Biochemist: The target is the regulatory protein RecX from Lentisphaerota: MSPARKTAFEYAARILGIRAHSTGELRIKLRKKEYSKREIEEVIAEFTRLGYLNDALFAESLCANLSARGNGKRKIFSRLRTKGIDNTLLKEVLEKHEEDLPEEESAVAALSRKMPSLRREPDERKRKEKALRFLAGRGFSAAAVYAAWNRLSGGRPD

The starting minibinder is: MFEYYRLQYEQRKAALALLLKLDGSEEDEEFVERERKEATKEFRRKYREYRRAQRNGEPFTYDD

Predicted complex (target, then binder):
């Protein structure tokens, strides 16, 4: 290798030293640097074997973080897809997360934190619309959005 | 949730160690030193946030 060009192994080690990456994310970055398919797959295989790449850990970590920030399943799915997580792992991670924290409960928690701000809207119809838009914008399913609103508007004094 | 940050922090350190093994240039040594310091600072900050969140009963979060 010429001194002016890093090997695929050297480049990958540099970017993983900055932060964790999924296998798909690393593959995209290596392709942008025009490494060959063979070079890329050699790096992926070796780094996975050595533990520098772990898509399950990456996906679980990102899912947990996004959920804790009040994001719903659709947004988590989109972010995992953007990071190149394959569909099989993506579904497994989301199913496991749903068992630990059902989406409705996550939506209730997110809406509860937003309620003080929402209560400043005097028009009840506008307040509901803002609440539903807020949850939808966070990527919660329609079922979770309506369930959360019904639980907080029907059962809690302001 | 903090366990995921800790495991990823260990992965970052391992990758930086590998980089020096693959290429021991002065540029890479400077890069590794800088990134190790930043990783340690970030880890310590996240740990403090984790401890604070536990005391307050709040969810711990990860910033992208």

Structural biologist: Every structure and binding outcome here is a computational prediction, not a measurement.

Biochemist: Were the binder to carry F31→Q, how would it fare against the starting design?

Structural biologist: Likely far worse. F31, in the binder's second helix, rests against the target's R14 and I18, and with glutamine no reliable binding mode emerges. A polar amide is probably a poor substitute for the ring's broad nonpolar face.

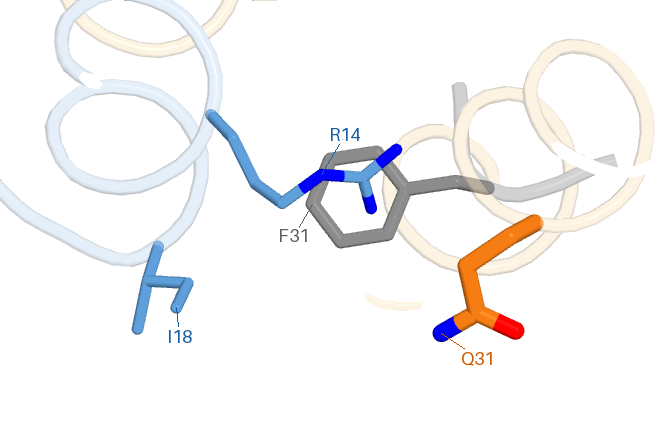
F31→Q beside the target's R14 and I18, with the old side chain gray, the new one orange and target residues blue. Each close-up shows one of several predicted models, with close polar atoms joined by dashes; the text goes by what most predictions agree on, which may be fewer bonds.

Biochemist: Does Y4→L sacrifice binding strength?

Structural biologist: No, predicted strength improves, and this becomes the incumbent. In the first helix, tyrosine lies against the target's L57, E60 and S61; leucine keeps E60 and S61. Elsewhere, the binder's M1 and D64 reach the target's N65 and L62 respectively, while its R12 leaves the target's R19. Perhaps the smaller side chain lets both termini settle closer.

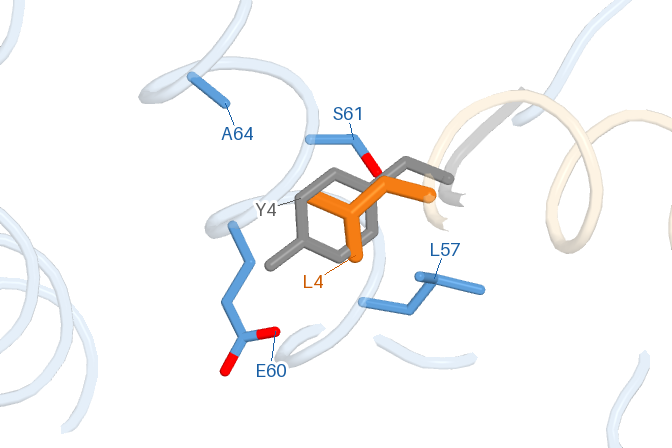
Y4→L with the target's L57, E60, S61 and A64.

Biochemist: Evaluate the effect of L18→Y on affinity.

Structural biologist: Predicted affinity increases, so the new incumbent carries both L4 and Y18. This first-helix leucine touches the target's F47 and Y52, and tyrosine extends to F9 and L50 as well, plausibly filling that aromatic, hydrophobic patch better. A hydrogen bond also forms between the binder's Q8 and the target's S61.

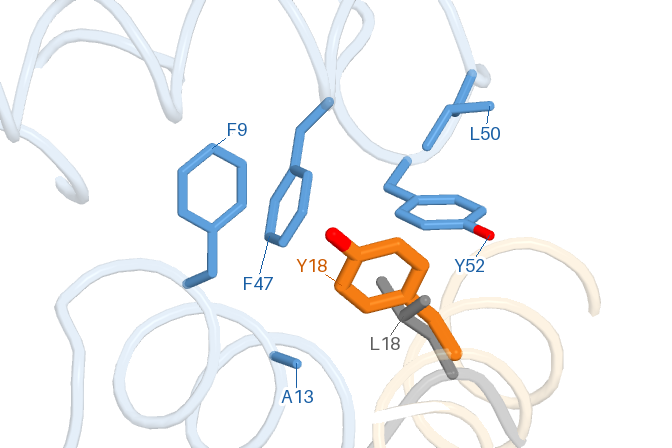
L18→Y among the target's F9, A13, F47, L50 and Y52.

Biochemist: How would F31→I fare against that incumbent?

Structural biologist: Likely far worse. The ring's contacts with the target's R14 and I18 give way to an uncertain placement of the binder. Isoleucine is hydrophobic too, so shape and reach seem to matter.

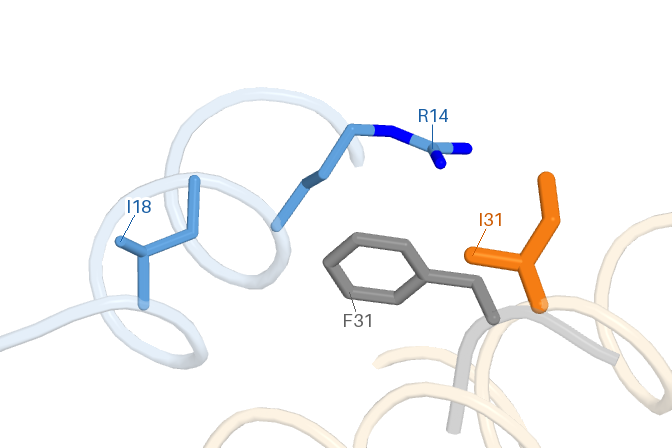
F31→I near the target's R14 and I18.

Biochemist: Does Q8→L cost binding strength?

Structural biologist: No, predicted strength is roughly preserved, and the incumbent stays. From the first helix, glutamine touches the target's A20 and L57 and hydrogen-bonds to S61. Leucine cannot form that bond but contacts the same residues, which may compensate.

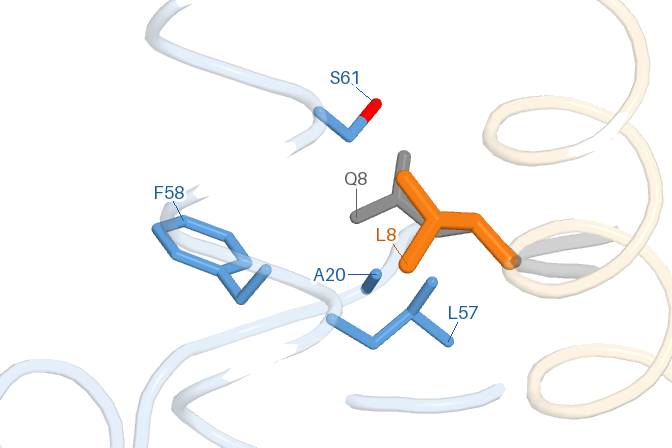
Q8→L with the target's A20, L57, F58 and S61.

Biochemist: What does L22→I do to affinity?

Structural biologist: There is no discernible predicted effect, so leucine remains. Both side chains, late in the first helix, sit against the target's F9 and E10, and their similar size probably makes them interchangeable. The binder's R12 regains the target's R19 without evident benefit.

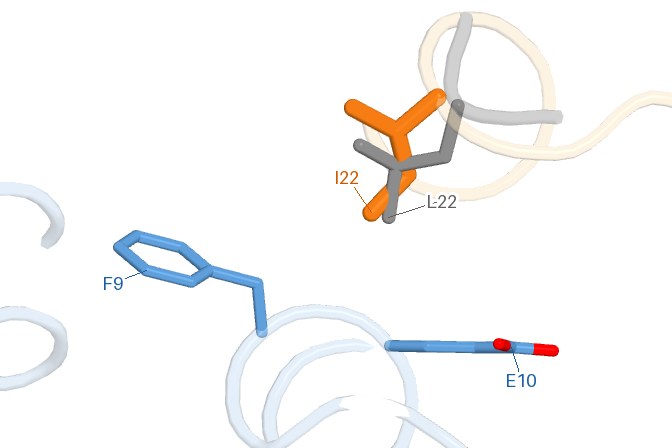
L22→I beside the target's F9 and E10.

Biochemist: Were the binder to carry Q11→F, how would it compare?

Structural biologist: Likely far worse. This first-helix glutamine hydrogen-bonds to the backbone of the target's G51, in a loop. Phenylalanine lies against G51 and L57 but cannot donate that bond, and the added packing apparently does not repay the loss.

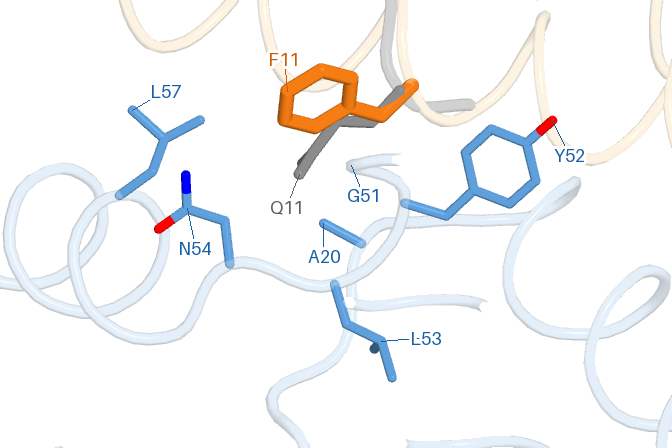
Q11→F with the target's G51, Y52, N54 and L57.

Biochemist: Does E27→Y sacrifice strength?

Structural biologist: Yes, predicted strength falls sharply. In the incumbent, this second-helix glutamate forms a salt bridge with the target's K6. With neutral tyrosine the complex is no longer modelled convincingly, possibly because the charge pairing is gone.

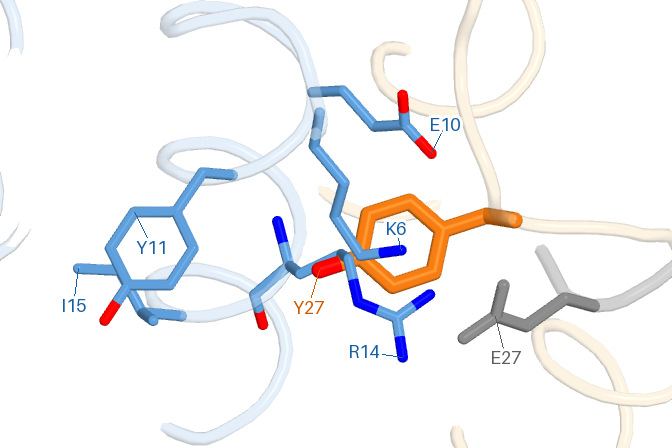
E27→Y, laid onto the earlier design's pose, near the target's K6, E10 and R14.

Biochemist: Evaluate F31→L.

Structural biologist: Predicted affinity decreases greatly. Leucine keeps the target's R14 but misses I18, and the binder's Y62 loses a backbone hydrogen bond to the target's R69. Leucine seems unable to span the surface that phenylalanine covers.

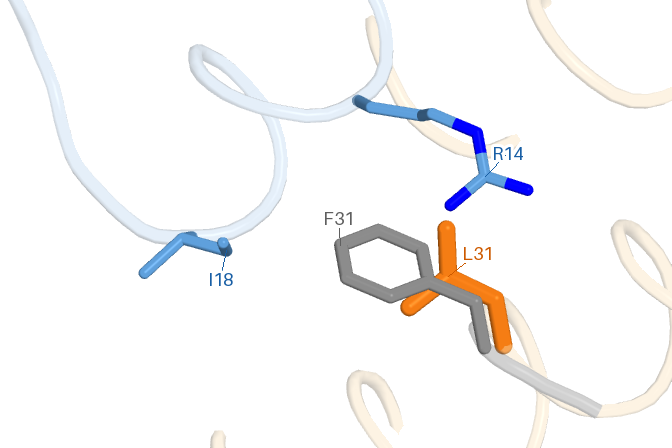
F31→L next to the target's R14 and I18.

Biochemist: How would the binder fare with L22→Y?

Structural biologist: Likely far worse than the incumbent. Leucine rests on the target's F9 and E10, whereas tyrosine only grazes E10, and the backbone bond from the binder's Y62 to the target's R69 disappears. Since isoleucine is tolerated, the site appears to suit a compact aliphatic group.

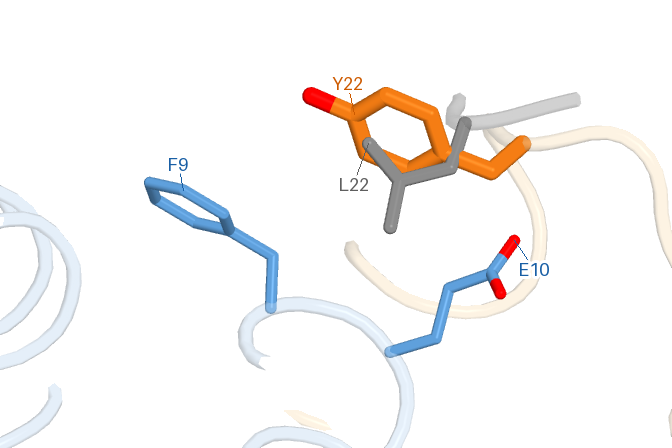
L22→Y with the target's F9 and E10.

Biochemist: Does F31→Y give up binding strength?

Structural biologist: Yes, a great deal in the prediction. The arrangement with phenylalanine against the target's R14 and I18 has no dependable counterpart with tyrosine. Only a hydroxyl is added, so it may be crowded or lack a polar partner.

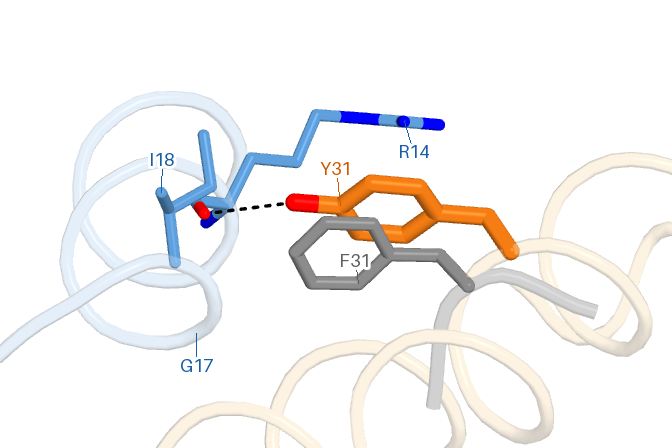
F31→Y near the target's R14, G17 and I18.

Biochemist: What is the effect of Q11→E?

Structural biologist: Predicted affinity drops steeply, and the binder's position becomes uncertain. Glutamate has nearly glutamine's shape but, like phenylalanine, cannot donate a hydrogen bond to the backbone of the target's G51. That shared defect suggests the amide is what counts.

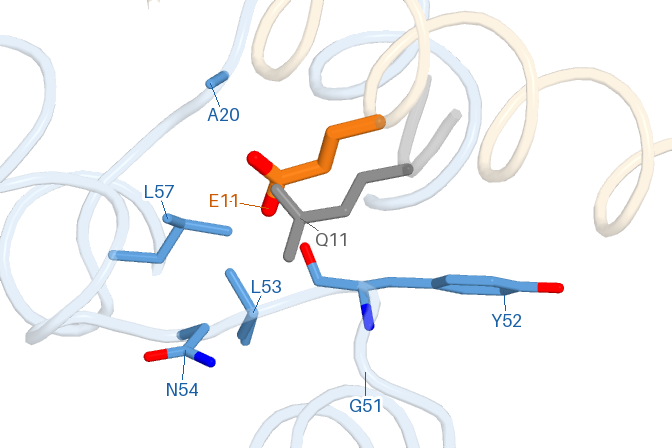
Q11→E with the target's G51, Y52, N54 and L57.

Biochemist: Were the binder to carry Q8→I, where would it stand?

Structural biologist: Likely far below the incumbent. Isoleucine keeps the target's A20 and L57 but loses S61 entirely. The binder's Q11 gains the target's Y52, but in the binder's tail T61 leaves the target's A68 and R69, and Y62 loses its hydrogen bond to S61. Leucine does without glutamine's hydrogen bond too, so isoleucine's branching near the backbone is the likelier problem.

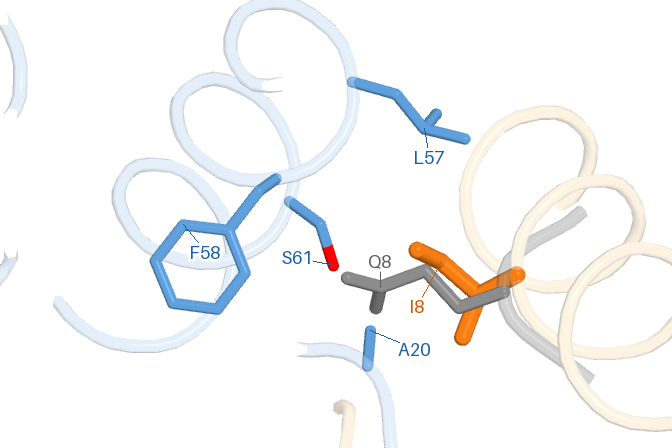
Q8→I with the target's A20, L57, F58 and S61.

Biochemist: Does E27→T sacrifice strength?

Structural biologist: Yes, the predicted loss is large. Threonine cannot make glutamate's salt bridge to the target's K6, and no trustworthy complex results. With small and large neutral replacements faring alike, the missing charge is the simplest explanation.

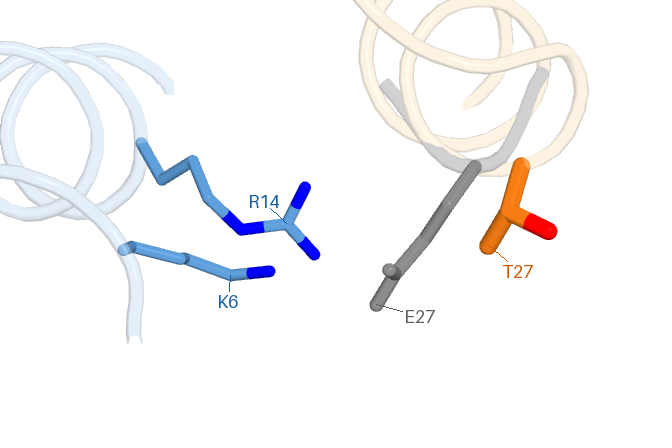
E27→T, laid onto the earlier design's pose, near the target's K6 and R14.

Biochemist: Evaluate the effect of A15→Y.

Structural biologist: Predicted affinity decreases greatly. This first-helix alanine tucks against the target's L16, and with tyrosine the binder finds no clear placement. There is probably no room for a ring where the helix approaches so closely.

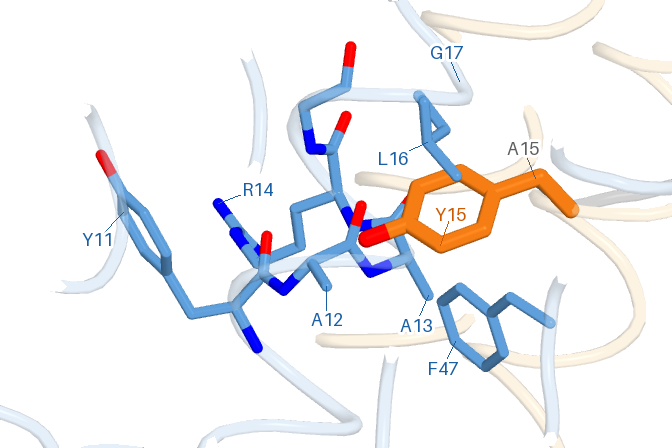
A15→Y, laid onto the earlier design's pose, among the target's A13, L16, G17 and F47.

Biochemist: How would R12→L fare?

Structural biologist: Likely far worse. From the first helix, arginine lies along the target's G17 and I18 and hydrogen-bonds to their backbone, at the end of a target helix where free carbonyls typically welcome a positive donor. Leucine offers neither charge nor donor, which may explain why its binding mode is unresolved.

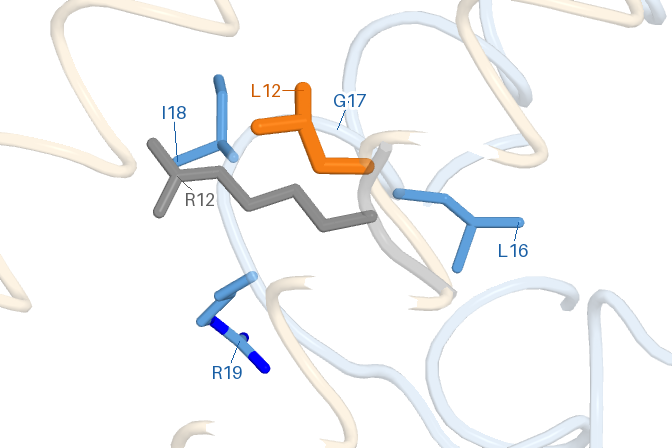
R12→L beside the target's L16, G17, I18 and R19.

Biochemist: Does F60→Y cost any strength?

Structural biologist: No, predicted strength is about the same, and phenylalanine stays. Either ring, in the binder's tail, merely brushes the target's A68, so the hydroxyl probably matters little. The binder's R12 gains the target's R19, while its Y62 loses the backbone bond to R69, so that bond seems dispensable on its own.

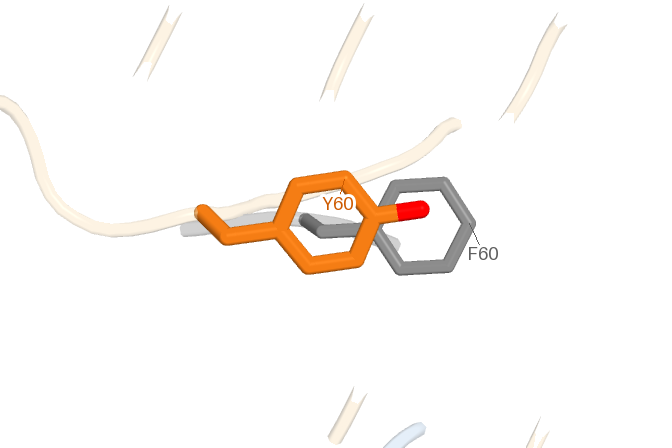
F60→Y, with no target residue close enough to be drawn.

Biochemist: What does D64→L do to affinity?

Structural biologist: Predicted affinity increases, and L64 joins L4 and Y18 in the incumbent. The binder's terminal aspartate only skims the target's L62, while leucine nestles against both S61 and L62, although the binder's L4 lets go of S61. A nonpolar side chain presumably suits the target's leucine better than a carboxylate does.

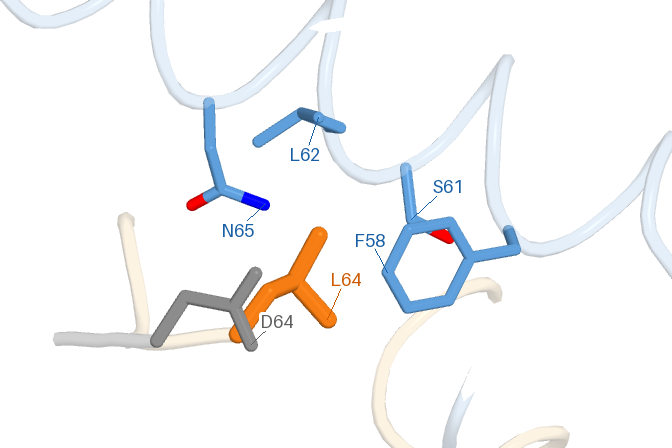
D64→L with the target's F58, S61, L62 and N65.

Biochemist: Were the binder to carry R12→D, how would it compare?

Structural biologist: Likely far worse. Arginine's hydrogen bonds to the backbone of the target's G17 and I18 are not open to aspartate, and no credible binding mode is found. As with leucine, the missing donor is a plausible cause, and a negative charge near carbonyls could add repulsion.

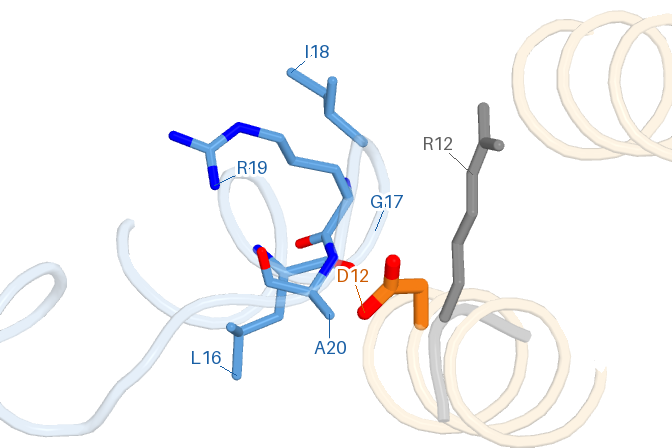
R12→D, laid onto the earlier design's pose, near the target's G17, I18 and R19.

Biochemist: Which design is best overall?

Structural biologist: The one carrying Y4→L + L18→Y + D64→L, predicted to bind far better than the start, with a confidently modelled interface: MFELYRLQYEQRKAALAYLLKLDGSEEDEEFVERERKEATKEFRRKYREYRRAQRNGEPFTYDL

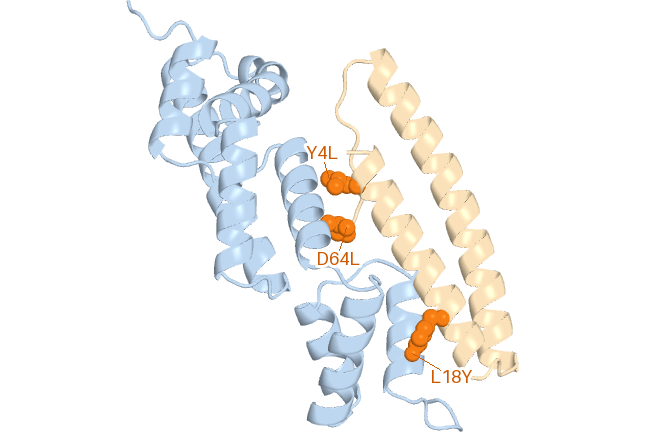
The final complex, with the target pale blue, the binder pale orange and the side chains that differ from the start as orange spheres.

Biochemist: What does this target want from a binder?

Structural biologist: The predictions favor a first helix with hydrogen-bond donors facing the target's backbone: Q11 toward G51, and R12 toward G17 and I18. Along that helix they favor a small A15 against the target's L16, tyrosine at 18 for the target's F9, F47, L50 and Y52, leucine or isoleucine at 22, and glutamine or leucine at 8. From the second helix they favor glutamate at 27, paired with the target's K6, and phenylalanine at 31 over the target's R14 and I18. Near the termini, leucine is preferred to the original residues at binder positions 4 and 64.

They disfavor removing the donors at binder positions 11 and 12 or the charge at 27, placing tyrosine at 15 or 22, using isoleucine at 8, and every tested replacement of F31, even tyrosine.